Interviewer: The target is an alpha-L-arabinofuranosidase B-like protein from Actinomycetes, possibly a single domain of it: MGTSFQSFNFPDRFIRHANFQGELTPIASELDRHDATFAIVRGLADPDLISIQSRNFPIHYLRHQGFRIRLHEGPVGALGVPPPETDEMKLMRKDATFEMVPGLADPASASFRSFNFPDRFLRHRDFHLFLDPVNDELSRKDATFKVVDGFIPDDPIH

The starting design is a 70-residue minibinder: MTSEKIKKFIELLKEFPPFNPEKDEDNFVAYIREHEEEIEGLTRAQVVASFFLAGFTYKKMERIMEKLFR

Backbone model:
């Protein structure tokens, strides 16, 4: 299921990847529409939680790295062959796993708590995406996203 | 208006008592279908998100969604 994430406090902007970085931008071009379309999938480190997979880079997932949100290759290689389970890949799995919780500024929206840094949430800051502690009203809004149908429709199932 | 439907749906999902997936899954699906008007107009993405916001695991949400939209 193609999914996009609209900012609560900047409703003309959506999460997308750009140059393998997490960004919050308006969506104008066809490329932007693809870059802003993800799939919510089973969490790479915890099957009860979620990971966020790029639709146009389908072996890549949103992850934090140095508390910056990036798009990074996951445990499934380009040909469906798992890469070696190195310490780096084990960390990548954890960094790419989030708990979707009620939006910190709007309980009908969502926030994304980090699996391995549970005091931190995915948020925008200066229209870049980070993983930060959330402790004031602005950061609560910045960490709140509406989950909407993706800009790129799924292929017809029937 | 959609925000209010989402809030109501989340509360509906929380009101169902904890269930044993092997025994109660079909009862839960029937419970959701009995309240179909509560999800009318929500997109599939909004329904999926509502399960997580109500505290469902991915695995439990996935099985229920497969039965609801079979």
């Amino acid at each position: 299921m193609g999914t996009s994430f609209q900012s609560f406090n900047f409703p003309d902007r959506f999460i997308r990847h750009a140059n393998f970085q997490g960004e919050l931008t308006p969506i104008a071009s066809e490329l932007d529409r693809h870059d802003a379309t993800f799939a919510i999938v089973r969490g790479l480190a915890d099957p009860d939680l979620i990971s966020i997979q790029s639709r146009n880079f389908p072996i890549h997932y949103l992850r934090h790295q140095g508390f910056r949100i990036r798009l990074h290759e996951g445990p499934v290689g380009a040909l469906g062959v798992p890469p070696p389970e190195t310490d780096e890949m084990k960390l990548m799995r954890k960094d790419a796993t989030f708990e979707m919780v009620p939006g910190l500024a709007d309980p009908a929206s969502a926030s994304f708590r980090s699996f391995n840094f549970p005091d931190r949430f995915l948020r925008h800051r200066d229209f870049h995406l980070f993983l930060d502690p959330v402790n004031d009203e602005l950061s609560r809004k910045d960490a709140t996203f509406k989950v909407v149908d993706g800009f790129i429709p799924d292929d017809p199932i029937h | 208006m959609t925000s209010e439907k989402i809030k109501k749906f989340i509360e509906l999902l929380k009101e169902f008592p904890p269930f044993n997936p092997e025994k109660d899954e079909d009862n839960f699906v029937a419970y959701i279908r009995e309240h179909e008007e509560e999800i009318e107009g929500l997109t599939r993405a909004q329904v999926v998100a509502s399960f997580f916001l109500a505290g469902f695991t991915y695995k439990k949400m996935e099985r229920i969604m497969e039965k609801l939209f079979r």

How does it sit?

Designer: Every structure and outcome here is computed, and none is confirmed by experiment. The binder's third helix lies across the target's strands, with A45 against target V148 and D149, A49 against V147, and F52 and L53 meeting at M100. On its first helix, I6 and K7 touch the target's loop residue A108. On its fourth, Y58 rests on target I40, V41 and R42 and shares a backbone hydrogen bond with D48, while E62 forms a salt bridge with R42.

Interviewer: The first step is Y to L at position 58. What happens?

Designer: Computed binding goes down, and no reliable pose emerges. Leucine probably cannot replace the broad ring lying along target I40 to R42. The starting design remains the running best.

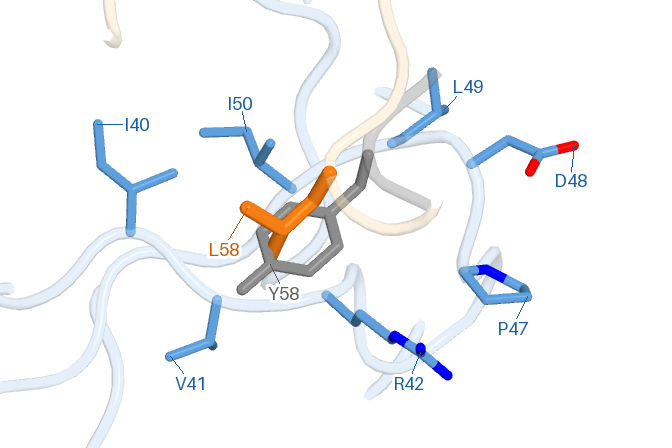
Y to L at position 58 near target I40, V41, R42 and D48, with the old side chain gray, the new one orange and target residues blue. In every panel, a dashed line is a polar contact in that particular model; some don't hold up in repeat predictions, and the text doesn't count them.

Interviewer: And L to K at position 53?

Designer: Down goes computed binding, again with an uncertain pose, so leucine stays. It sits against target M100, V101, P102 and A110, a nonpolar patch that likely suits a charge poorly.

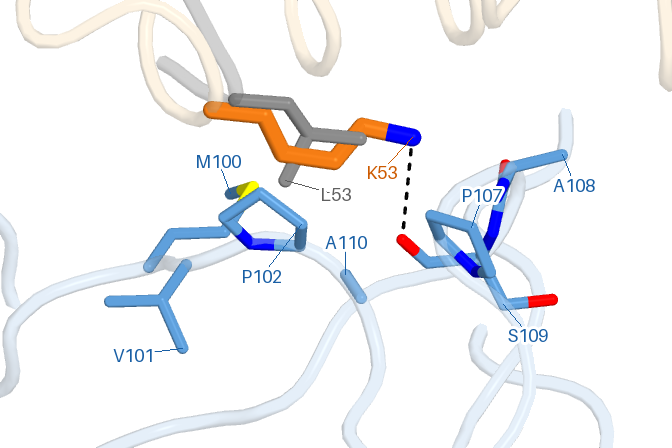
L to K at position 53, with target M100, V101, P102 and A110.

Interviewer: What about I to L at position 6, F to Y at 52 and L to D at 53 together?

Designer: Computed binding goes down sharply, and all are dropped. The binder cannot be placed with confidence. Aspartate on that nonpolar patch is a plausible cause, but the mutations cannot be separated.

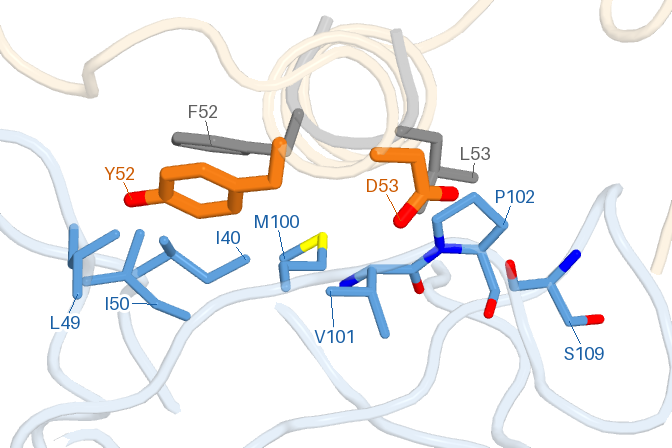
L to D at position 53 and F to Y at 52, laid onto the earlier design's pose near target I50, M100 and P102.

Interviewer: How does A to M at position 49 fare?

Designer: Computed binding goes up, making this the running best. Alanine touches only target V147, while methionine also reaches M100, S109 and A110, though binder L53 gives up A110. The long, flexible side chain seems to fill spare room.

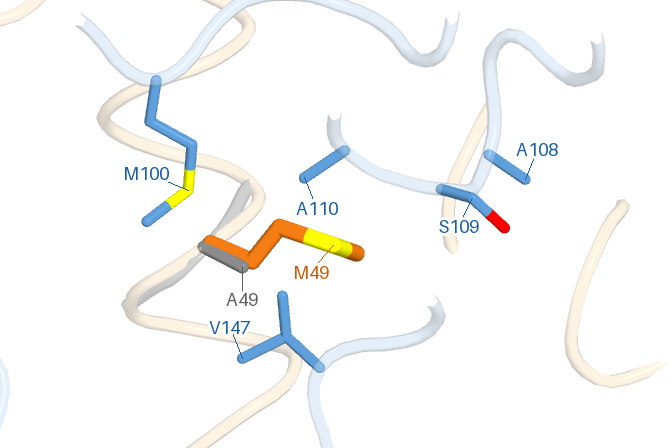
A to M at position 49, with target M100, S109, A110 and V147.

Interviewer: And K to L at position 7?

Designer: It is carried forward, since computed binding goes up. Leucine keeps lysine's contact with target A108 and adds P107. Proline and alanine offer nonpolar surfaces, which presumably favor leucine.

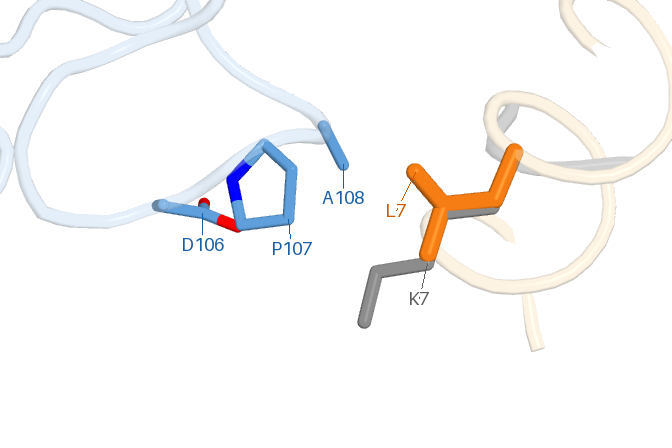
K to L at position 7, with target P107 and A108.

Interviewer: Take V to A at position 48, M to K at 49 and F to W at 52.

Designer: Computed binding goes down a long way, with no dependable pose, and none is kept. Binder V48 has no lasting target contact to lose. A new charge and a larger ring beside target M100 could each interfere, but neither is isolated.

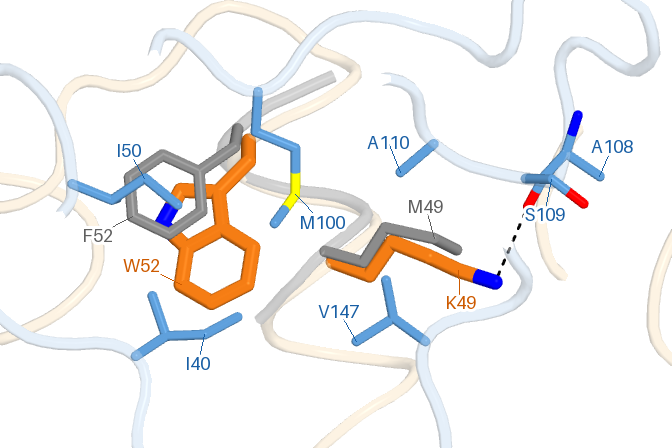
M to K at position 49 and F to W at 52, with target I50, M100 and V147.

Interviewer: What does L to Q at position 7 do?

Designer: It sends computed binding down, so leucine stays. Like lysine, glutamine touches target A108 but misses P107, supporting the idea that this loop prefers a nonpolar partner.

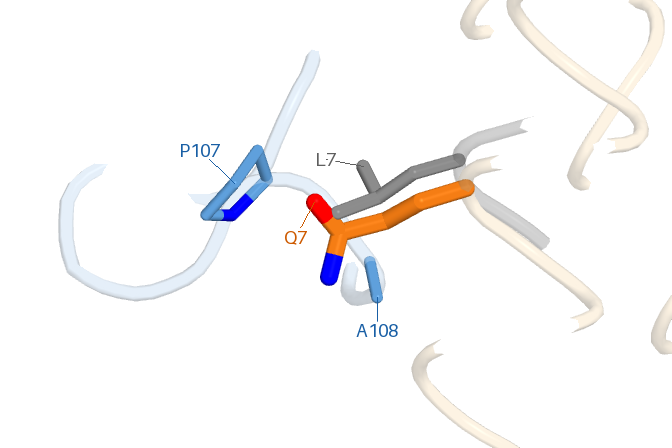
L to Q at position 7, with target P107 and A108.

Interviewer: And L to V at position 53?

Designer: Computed binding holds about level, and the running best stands. Valine keeps target P102 but loses M100 and V101. Binder M49 gains target A108, while binder E62 loses its salt bridge. The contacts do not explain why this costs so little.

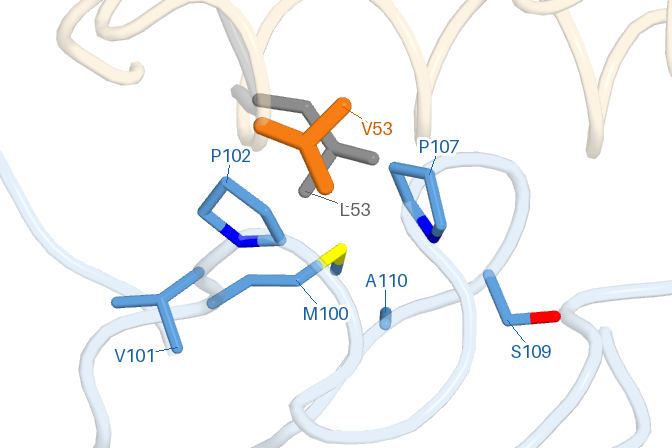
L to V at position 53, with target M100, V101 and P102.

Interviewer: What about L to A there?

Designer: Computed binding goes down, so leucine remains. Alanine also keeps only target P102, binder M49 again gains A108, and binder A45 stops packing against target D149. Since valine is tolerated, the site may need some minimum of nonpolar bulk.

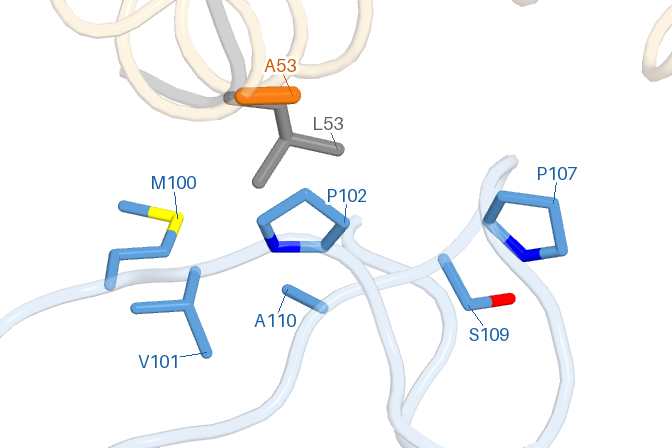
L to A at position 53, with target M100, V101 and P102.

Interviewer: How about V to Y at position 48?

Designer: Computed binding goes down, and valine is kept. Yet tyrosine touches target M1 and I40 and hydrogen bonds to the I40 backbone, where valine makes no consistent contact. These added contacts leave the decline unexplained.

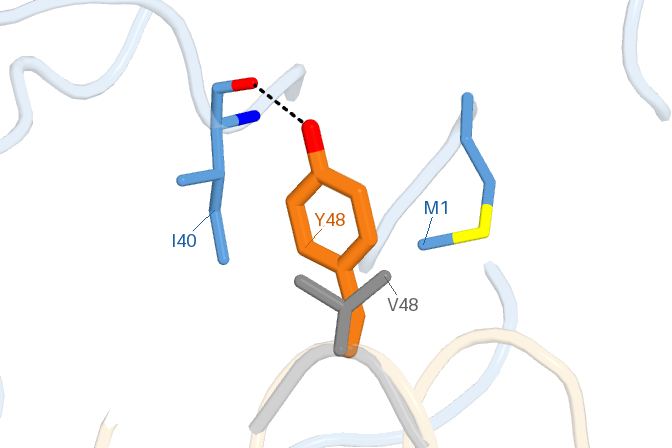
V to Y at position 48, with target M1 and I40.

Interviewer: And I to M at position 6?

Designer: Computed binding goes down steeply, so isoleucine stays. Both touch target A108, so contacts give no reason. Isoleucine's branched shape may help seat the binder's first helix.

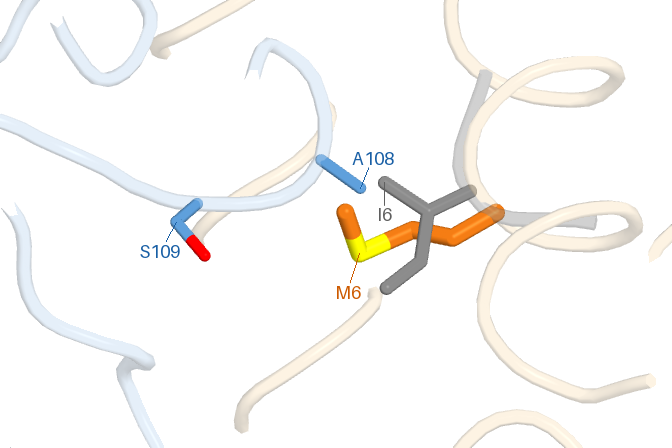
I to M at position 6, with target A108 and S109.

Interviewer: Consider I to A at position 10, L to I at 53 and E to I at 62.

Designer: Together they take computed binding far down, leaving the pose unresolved, and are discarded. Binder I10 only grazes target P107, L53 covers the M100 patch, and E62 pairs with R42. Losing bulk, shape or charge might each matter.

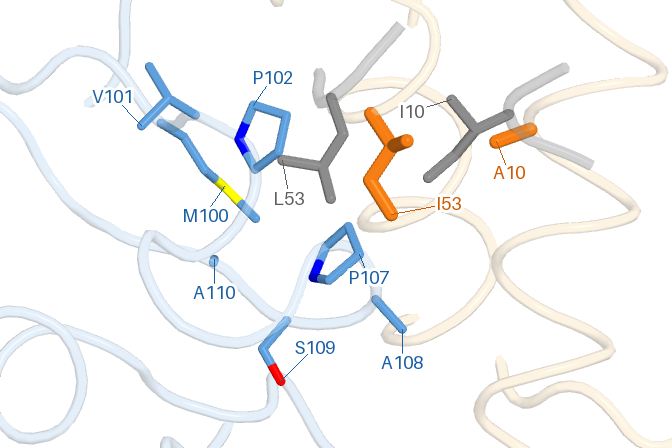
L to I at position 53 and I to A at 10, with target M100, P102 and P107.

Interviewer: And A to V at position 45, F to L at 52 and K to R at 59?

Designer: Computed binding goes up, and all join the running best. Valine keeps target V147 and V148 and gains M1, but loses D149, backbone hydrogen bond included. Leucine keeps target M100 and loses I50. Where lysine only brushes target R42, arginine lies against R42 and P47 and forms a salt bridge with D48. Binder Y58 gains packing on target I40 and D48 and a hydrogen bond to the I40 backbone, while binder M49 loses A110. The new charge pair may help, but the credit belongs to the group.

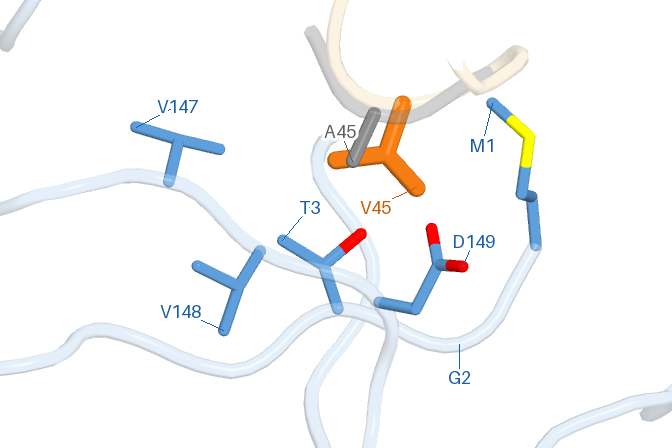
A to V at position 45, with target M1, V147, V148 and D149.

Interviewer: What happens with M to A at position 49?

Designer: Computed binding is roughly unchanged, and methionine stays. Alanine keeps only target V147, losing M100 and S109. Binder V45 gains target D149, binder L53 trades P102 for S109, and Y58 loses its hydrogen bond to I40. Methionine's earlier advantage apparently depends on its neighbors.

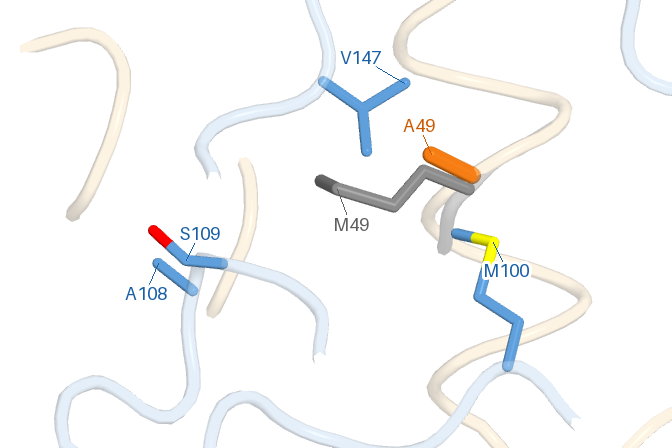
M to A at position 49, with target M100, S109 and V147.

Interviewer: And N to D at position 27?

Designer: Computed binding hardly moves, so asparagine remains. Neither residue, on the binder's second helix, makes lasting contact with the target, which probably explains it.

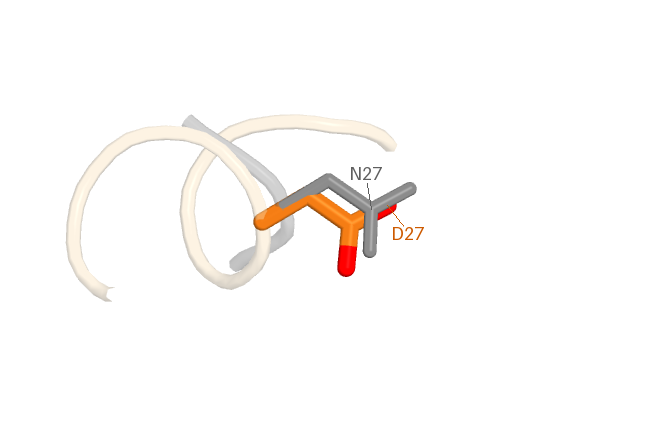
N to D at position 27, with no target residue close enough to draw.

Interviewer: What about I to K at position 6, R to I at 59 and E to D at 62?

Designer: Computed binding goes down heavily, and none is retained. Lysine still touches target A108 and adds a hydrogen bond to its backbone. Isoleucine keeps target R42 and P47 but loses the D48 salt bridge, and the shorter aspartate loses the one to R42. Binder Y58 loses its I40 hydrogen bond and D48 packing. The lost charge pairs are suspects, but so is position 6, which is sensitive on its own.

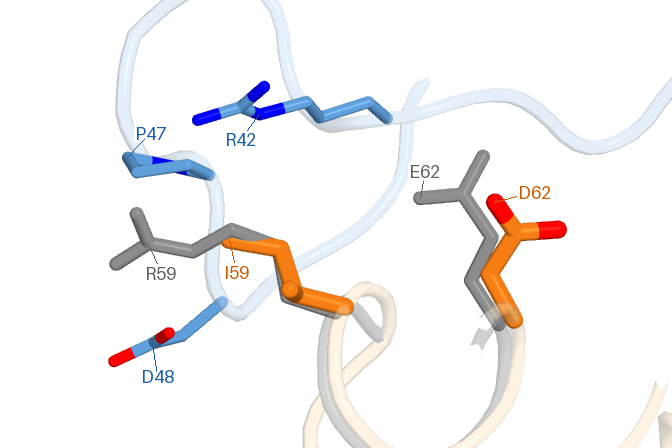
R to I at position 59 and E to D at 62, with target R42, P47 and D48.

Interviewer: Which design comes out best overall?

Designer: The one carrying L7, V45, M49, L52 and R59. Its computed binding is far above the start's, and its interface is predicted with confidence: MTSEKILKFIELLKEFPPFNPEKDEDNFVAYIREHEEEIEGLTRVQVVMSFLLAGFTYRKMERIMEKLFR

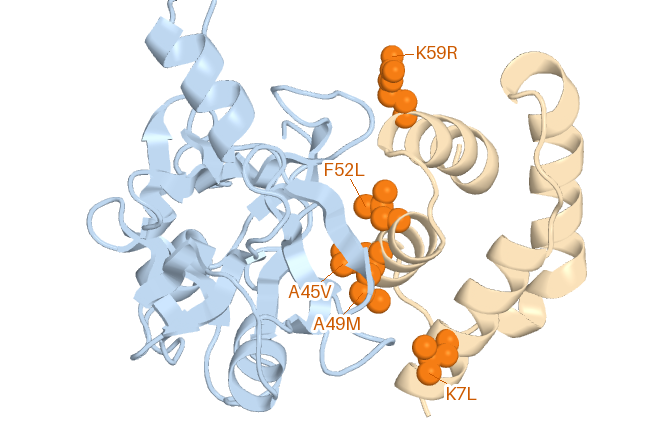
The final complex, with the target pale blue, the binder pale orange and side chains that differ from the start as orange spheres.

Interviewer: So what does this target want from a binder?

Designer: The predictions favor a nonpolar center with polar contacts at its edges. Around target M100, P102 and V147, they favor leucine at binder position 53, with valine tolerated, and methionine at 49, though alanine does about as well in the final design. The target's P107 and A108 suit isoleucine at binder position 6 and leucine at 7. Tyrosine at 58 covers target I40 to R42, and binder T43 hydrogen bonds to D149. Binder R59 and E62 complement target D48 and R42, although neither is tested alone, and V45, L52 and R59 are supported only as a set.

The predictions argue against lysine or alanine at binder position 53, methionine at 6, lysine or glutamine at 7, leucine at 58, and tyrosine at 48 despite its extra contacts.